# A minibinder against a plant RBBP4 domain

The target is a histone-binding protein RBBP4 N-terminal domain-containing protein from flowering plants (Mesangiospermae), possibly represented here by a single domain. The binder has 93 residues.

Target sequence: MVNSLSFNPFNEWILATASGDGTIKLFDLRKLSRSLHAFDNHEGEVFQVEWNPNLETVLASHAADKRVMIWDVSRIGEEQADEDAGDGPPELLFVHGGHTAKISELSWNPSEKWVVASVAEDNVLQIWEVAESIYSDDTSNSNNASFLST

Starting binder: GKLRIQIPQAVIIENGKLYLRVYDLNDELQFEKSSEVAAPSKIVEIHQLRPEKEGENSKLPIEVVLANGDVFLIERKYDKDGKFLSARITKIN

Structure prediction before any mutation:
């Protein structure tokens, strides 16, 4: 069961889906017969997925595991050290674990591109940001993909 | 690694009030503002709105909609370097 859809605001052909089976899938509408990628790191049903309005390759998701996850699809397939692999695949940038109840909604900030607001059923709205060290610490070997662009 | 549990800003409803709380990196409260809430209710919608300039400062509004129909506008103010300055909470309905 698909719980949520989000079309990429920079590429009209790219769609992300949130599924009750615990996966997020990336599709190209021109070749719907198979997904481009599946993100299966959430532990439980994925309720929402949402592309960043200002960063073409970045999307957020929330699920029954009470986590919000931030993904960068340009990092799919990057090499990483064995010690880093325990933290998830290279495309998983950031996990917000501040919620202790079921998350009901998330929202990207329209101008502060790494800022997220999320609210849970305990009636606590949290406003937080992907840590600067994650997105500002690029090296020459860290980003190799034009996955969504020509 | 990638997991963070820190909550830099929170909007909480308790004791008949809606609070905005802003914390530093050591989880110490640095700013608190509140507004009256007529009856206990849940947050059902959040809308981060387009920023507004005030000279060199910026206001970043967020609209919080409650199940009882109340709508609060939380206007967070930042300087030109992105440092939090203050906030205002207004019931707009």
């Amino acid at each position: 069961m698909v719980n949520s859809l989000s079309f990429n605001p920079f590429n009209e052909w790219i769609l992300a889906t949130a599924s009750g089976d615990g996966t997020i899938k990336l599709f190209d509408l021109r070749k719907l017969s198979r997904s481009l990628h599946a993100f299966d790191n959430h532990e439980g049903e994925v309720f929402q997925v949402e592309w960043n309005p200002n960063l073409e390759t970045v999307l957020a998701s929330h699920a029954a595991d009470k986590r919000v996850m931030i993904w960068d699809v340009s990092r799919i397939g990057e090499e990483q050290a064995d010690e880093d692999a325990g933290d998830g695949p290279p495309e998983l940038l950031f996990v917000h674990g501040g919620h202790t109840a079921k998350i009901s909604e998330l929202s990207w900030n329209p101008s502060e591109k790494w800022v997220v607001a999320s609210v849970a059923e305990d009636n606590v709205l949290q406003i937080w940001e992907v840590a600067e060290s994650i997105y500002s610490d690029d090296t020459s070997n860290s980003n190799n993909a034009s996955f969504l662009s020509t | 690694g990638k997991l963070r549990i820190q909550i830099p800003q929170a909007v909480i409803i308790e004791n008949g009030k809606l609070y905005l709380r802003v914390y530093d990196l050591n989880d110490e409260l640095q700013f608190e503002k509140s507004s009256e809430v007529a009856a206990p209710s849940k947050i059902v919608e959040i809308h981060q709105l387009r920023p507004e300039k005030e000279g060199e400062n910026s206001k970043l509004p967020i609209e919080v909609v409650l199940a009882n129909g109340d709508v609060f506008l939380i206007e967070r103010k930042y300087d030109k370097d992105g440092k939090f300055l203050s906030a205002r909470i207004t019931k707009i309905n």

The binder's N-terminal loop runs along target residues 92 to 98, and its first strand pairs, backbone to backbone, with target Leu125 and Ile127. Binder Ile46 and Gln48, on the fourth strand, lie against the target's sheet near Ser107 and Ala117.

All structures and binding effects here are computed estimates, which only experiments could confirm. Each trial edits the current lead, initially the starting design. Residues belong to the binder unless marked as the target's.

## Trial 1: P8I and L49S

Pro8 rests against target Trp128, while Leu49 grazes target Pro110. The variant is predicted to fall far short of the current lead and is dropped. Ile8 loses the tryptophan, Ser49 stays marginal, and Ile7 leaves target Gly98. Proline's rigid ring may help shape this loop, though Ser49 could share the blame.

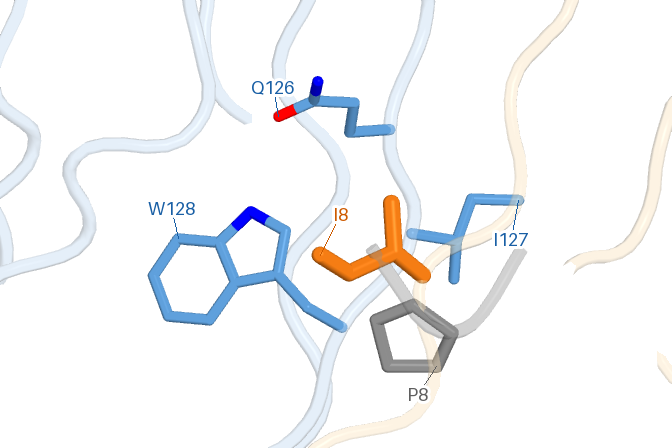
P8I beside target Gln126, Ile127 and Trp128, with the old side chain gray, the new one orange and the target's residues blue. These views use one predicted model apiece and draw its polar contacts as dashes; only those that persist from model to model count as bonds in the text.

## Trial 2: Q9N and I46V

Gln9 pairs with target Ile127, and Ile46 spans target Glu105, Ser107, Ala117, Ser118 and Leu125. The edits greatly destabilize the modelled complex and are discarded. Asn9 preserves the pairing, but Val46 packs only against target Val119 and Leu125. Although Lys2 gains hydrogen bonds, the shorter side chain at 46 probably leaves a broad patch underfilled.

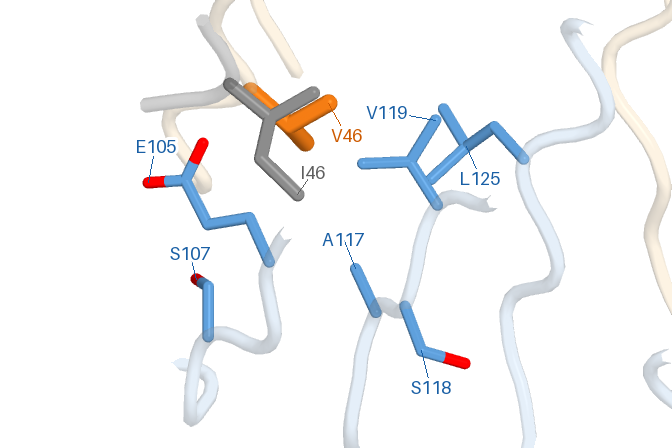
I46V among target Glu105, Ser107, Ala117, Ser118, Val119 and Leu125.

## Trial 3: I5V and R76E

Ile5 lies on target Gly97, and Arg76 brushes target Ile127. Predicted binding comes out far weaker, so the lead stands. No reliable pose emerges, leaving it unclear whether the smaller side chain or the reversed charge matters more.

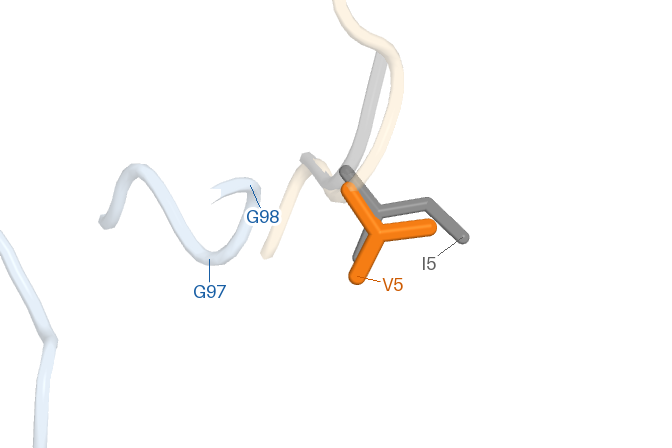
I5V near target Gly97 and Gly98.

## Trial 4: V11T and I62V

Val11 pairs with target Leu125 and packs against it; Ile62 skims target Ala117, Leu125 and Ile127. This binder is expected to perform far below the lead and is set aside. Its placement is uncertain, but adding a hydroxyl and removing a methyl group could both weaken a hydrophobic cluster.

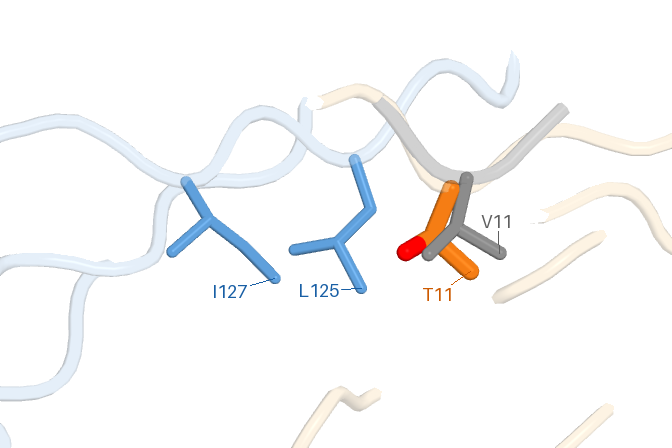
V11T, laid onto the lead's pose, beside target Leu125 and Ile127.

## Trial 5: R4L and Q48I

Arg4 lies against target Phe94 and makes backbone hydrogen bonds to target Val95 and Gly97. Gln48 hydrogen-bonds to target Asn109 and the backbone of target Ser107. The computed complex is much less stable, and neither edit is kept. No dependable pose is found. Isoleucine has no amide for hydrogen bonding, a plausible cost that cannot be separated from that of R4L.

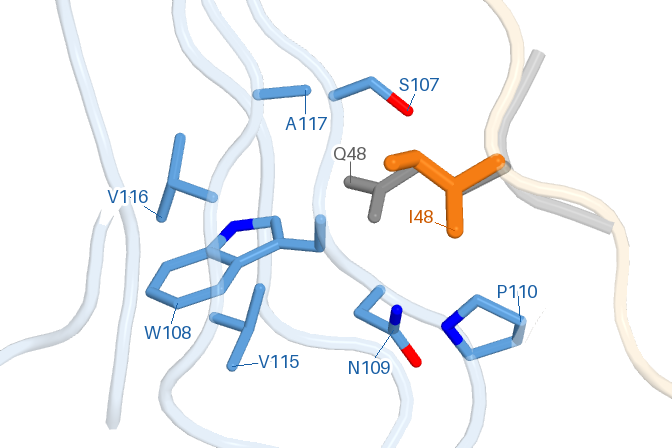
Q48I, laid onto the lead's pose, near target Ser107, Asn109 and Ala117.

## Trial 6: V11M and I62Y

Val11 and Ile62, both beside target Leu125, now become larger. Binding is predicted to be far weaker, and the pair is rejected. The binder has no well-defined position. Taken with trial 4, this suggests a cluster sensitive to both shape and polarity, though neither site is tested alone.

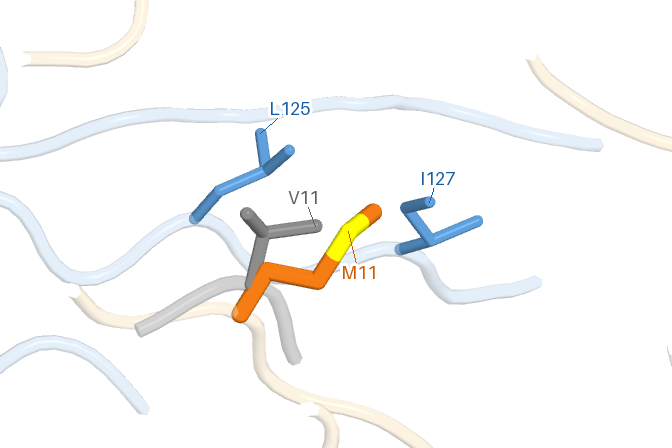
V11M beside target Leu125 and Ile127.

## Trial 7: I43A and L60F

Ile43 touches target Val119 and bonds through its backbone to target Asn123; Leu60 meets target Glu112. The variant ranks far behind the lead in the predictions and is abandoned. Without a trustworthy pose, lost hydrophobic cover at 43 and crowding at 60 both remain possible causes.

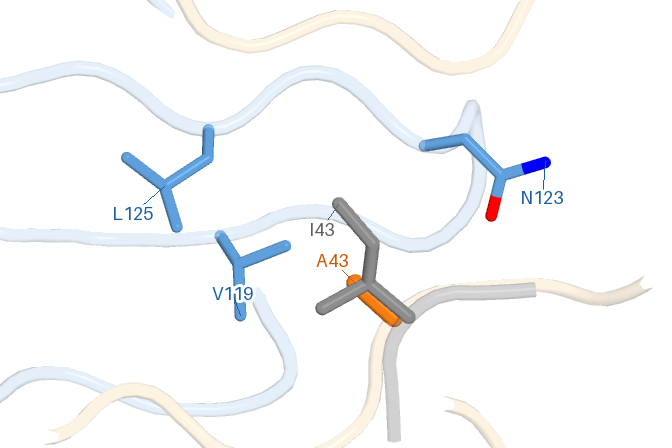
I43A near target Val119, Asn123 and Leu125.

## Trial 8: L49A and I62M

Leu49 has only a glancing contact with target Pro110, as does Ile62 with target Ala117, Leu125 and Ile127. The edits sharply destabilize the predicted complex and are left behind. The pose is again unresolved. Such light contacts explain little, so these residues may instead support the binder's own fold.

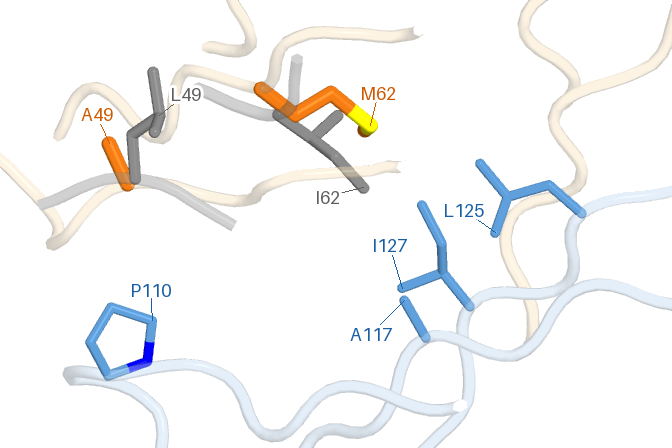
I62M and L49A, laid onto the lead's pose, with target Pro110, Ala117, Leu125 and Ile127.

## Trial 9: Q6R and R50K

Gln6 grazes target His96, and Arg50 grazes target Pro110. Predicted binding comes out stronger, and this variant becomes the current lead. Arg6 and Lys50 remain just as peripheral, so their contacts do not explain the gain. Added positive charge might suit this acidic target.

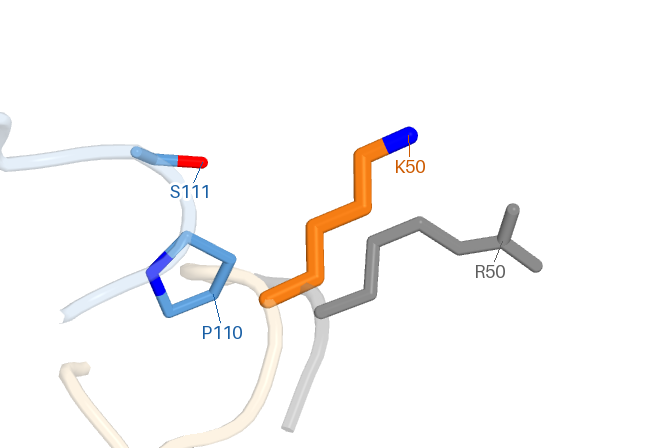
R50K near target Pro110 and Ser111.

## Trial 10: K2Q and L60F

Lys2 sits against target Asp87 and Leu92, hydrogen-bonding to the backbone of target Gly88, Pro89, Leu92 and Val95. Leu60 now only brushes target Glu112. The binder is predicted to underperform the lead by a wide margin and is dropped. Phe60 packs against that glutamate, but the pose shifts: Gln2 moves to target Ile134, and Leu3 and Arg4 lose their hold on target Val95. Lysine's charged tip probably helps anchor this segment, although L60F also featured in trial 7's loss.

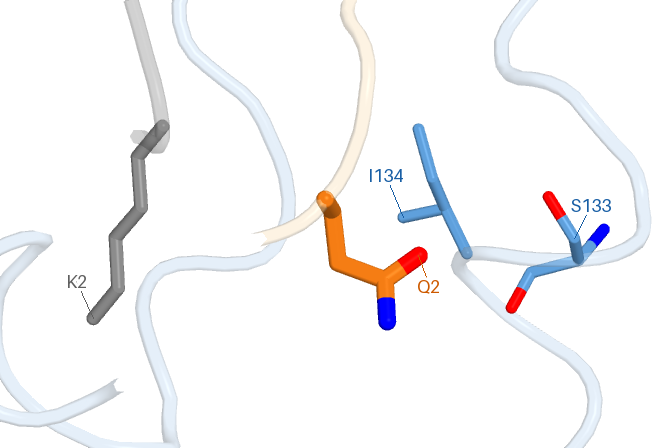
K2Q near target Ser133 and Ile134, with the old binder laid onto the new pose.

## Trial 11: I5V and E45V

Ile5 covers target Gly97, while Glu45 is at the fringe of target Glu105. The modelled complex is strongly destabilized, so the lead is retained. Both valines keep those contacts, which leaves the loss unexplained. I5V is shared with trial 3, making it a suspect, though it is never tested alone.

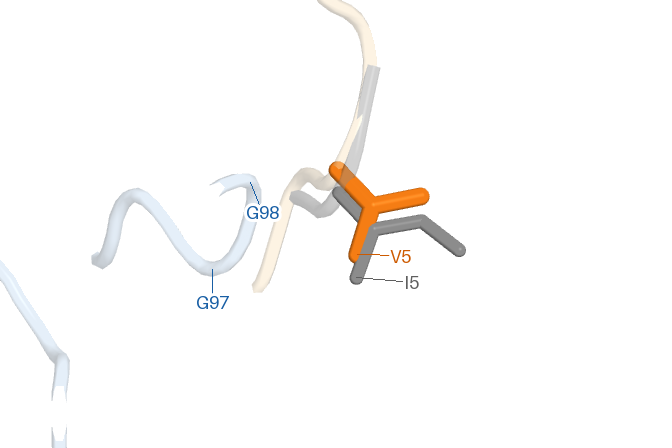
I5V beside target Gly97 and Gly98.

## Trial 12: Q9M and Y78F

Gln9 pairs with and packs against target Ile127; Tyr78 has no persistent target contact. Computed binding is much weaker, and both edits are discarded. Met9 keeps the backbone pairing but loses the packing, Phe78 stays uninvolved, and Ile13 gains a backbone bond to target Asn123. Each edit removes a polar group, but the contacts offer no clear cause.

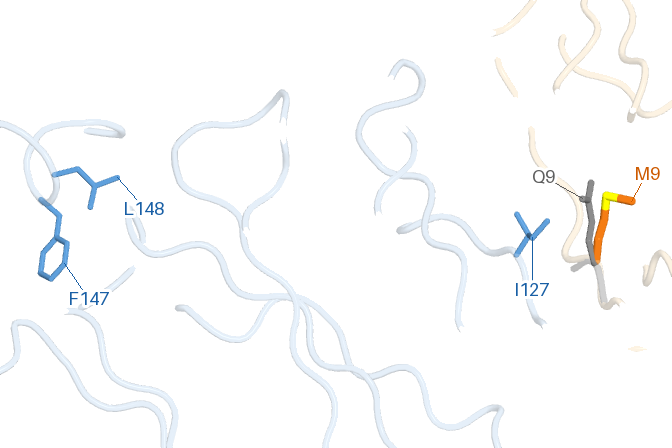
Q9M near target Ile127, Phe147 and Leu148.

## Trial 13: I12T and E45R

Ile12 rests on target Val124, and Glu45 lies just within reach of target Glu105. The variant is predicted to outperform the lead and replaces it. Thr12, branched like isoleucine, keeps the valine contact. Arg45 still only grazes target Glu105, but Ile46 gains a backbone hydrogen bond to it. Exchanging like charges for opposite ones may help, though Thr12 could contribute, and removing the charge in trial 11 did not rescue that pair.

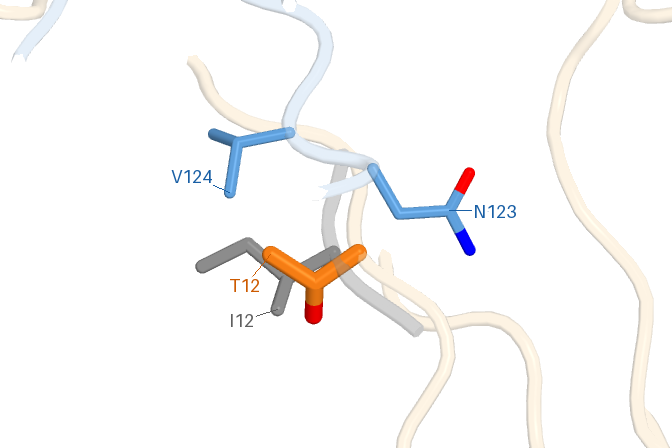
I12T beside target Asn123 and Val124.

## Trial 14: P8E and Q48L

Pro8 now touches target Trp128 and Leu148. Gln48 bonds to target Ser107 and Asn109 and packs against target Trp108 and Ala117. The edits severely destabilize the computed complex and are rejected. No convincing pose remains. As in trials 1 and 5, losing the proline ring or the glutamine amide may be costly.

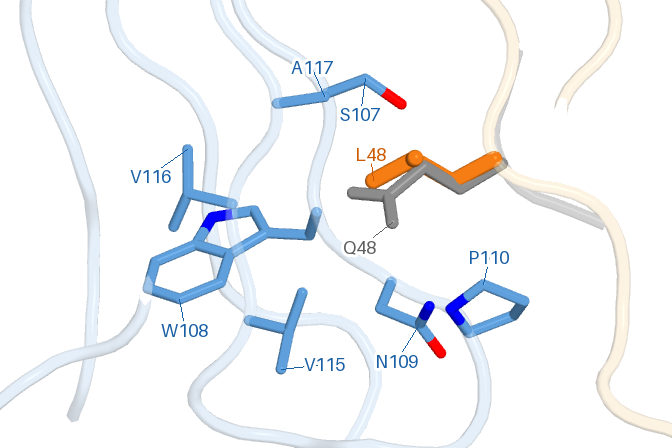
Q48L, laid onto the lead's pose, near target Ser107, Trp108, Asn109 and Ala117.

## Trial 15: S41A and P51A

Ser41 bonds through its backbone to target Asn123, and Pro51 leans on target Ser111. Binding is expected to be stronger, and the pair is carried forward. Ala41 retains its bond, Ala51 forms a backbone hydrogen bond to target Ser111, and Leu25 reaches target Ser149. Replacing proline frees a backbone NH and relaxes the loop, which may account for the gain, although S41A comes with it.

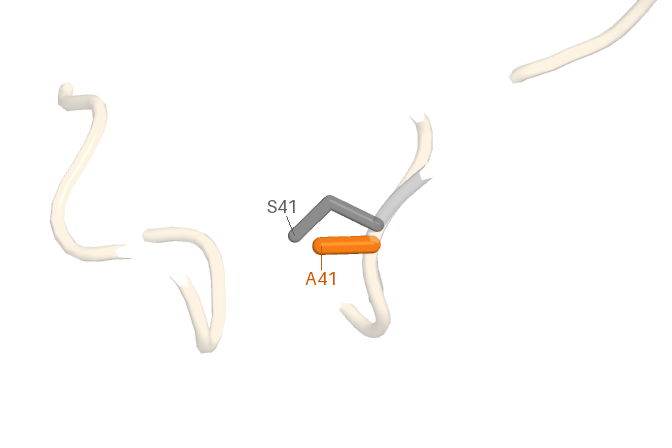
S41A, with no target residue close enough to be drawn.

## Trial 16: K2R and L3A

Lys2 now also bonds to target Gln80, while Leu3 packs against target Arg67 and Val95. The variant is predicted to trail the lead and is set aside. Arg2 keeps only target Asp87 and Leu92, Ala3 turns to target Ile134, and Arg4 loses its packing and backbone pairing, despite new contacts at Ile7 and Pro8. Positive charge alone seems insufficient: lysine's shape, leucine's bulk or both may matter.

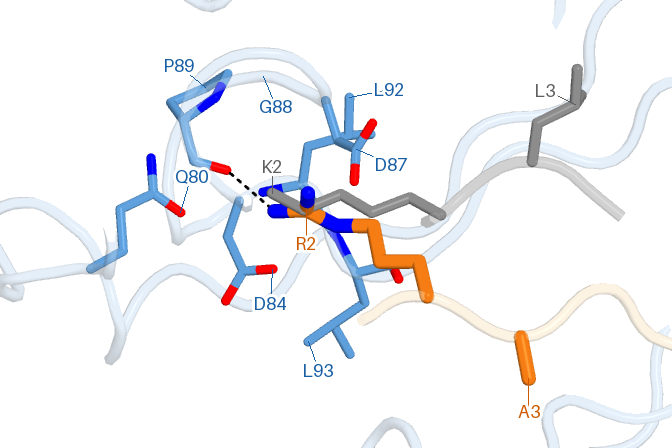
K2R and L3A near target Gln80, Asp87, Gly88, Pro89 and Leu92.

## Trial 17: K2F and Y78H

Lys2 holds the target loop around Gly88, and in this lead Tyr78 packs against target Phe147 and bonds to its backbone. The modelled complex is less stable, so neither edit stays. Phe2 merely skims the surface, His78 loses target Phe147, and Ile7, Pro8 and Leu25 shed contacts, though Lys42 gains target Asn123. Phenylalanine cannot supply lysine's side-chain hydrogen bonds, and histidine may be too short to replace tyrosine.

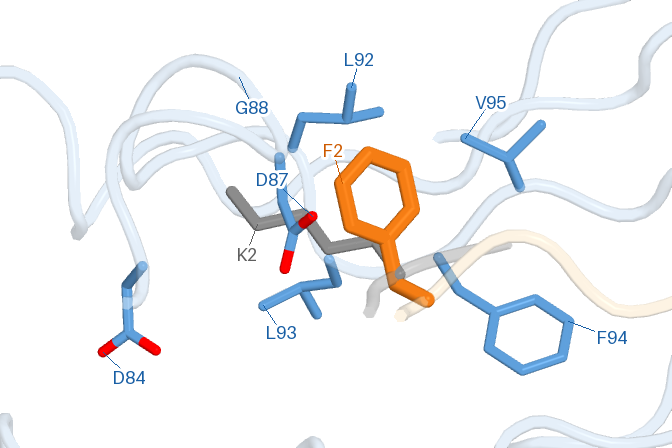
K2F near target Asp87, Leu92, Phe94 and Val95.

## Trial 18: I13V and V44A

Ile13 brushes target Asn123, and Val44 brushes target Glu105. Predicted binding is about equal, and the lead is kept. Both smaller residues remain marginal. Ile62 gains packing against target Ile127, while Lys2 loses target Gln80 and Pro8 loses target Leu148. These edge positions appear to tolerate trimming.

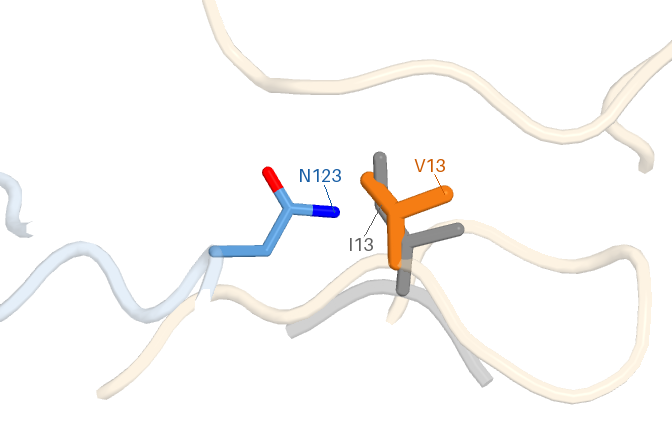
I13V near target Asn123.

## What the target wants

The best design is that of trial 15, carrying Q6R, I12T, S41A, E45R, R50K and P51A. It is predicted to bind far better than the start, with a confidently modelled interface.

Final binder: GKLRIRIPQAVTIENGKLYLRVYDLNDELQFEKSSEVAAPAKIVRIHQLKAEKEGENSKLPIEVVLANGDVFLIERKYDKDGKFLSARITKIN

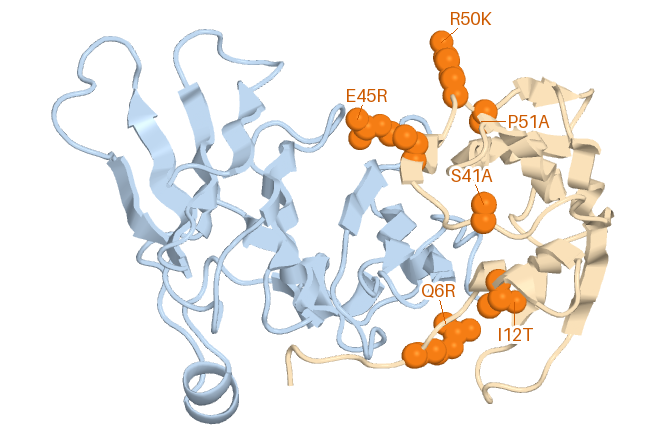
The final complex, with the target pale blue, the binder pale orange and side chains that differ from the start as orange spheres.

The predictions favor an N-terminal loop anchored by lysine at 2, with Leu3, Arg4 and Ile5 along the target strand and Pro8 against target Trp128. Backbone pairing at 9 and 11 continues the interface. Branched hydrophobic side chains at 11, 43, 46 and 62 suit the patch around target Val119 and Leu125. Position 48 appears to need glutamine's amide for target Ser107 and Asn109, and tyrosine at 78 suits target Phe147.

The predicted gains come at the margins, with arginine at 6 and 45, lysine at 50, threonine at 12 and alanine at 41 and 51. The models argue against replacing Lys2 or Pro8, shortening Ile5, reshaping the hydrophobic cluster, or making position 48 hydrophobic. Since every edit comes paired with another, these preferences are inferences about individual positions.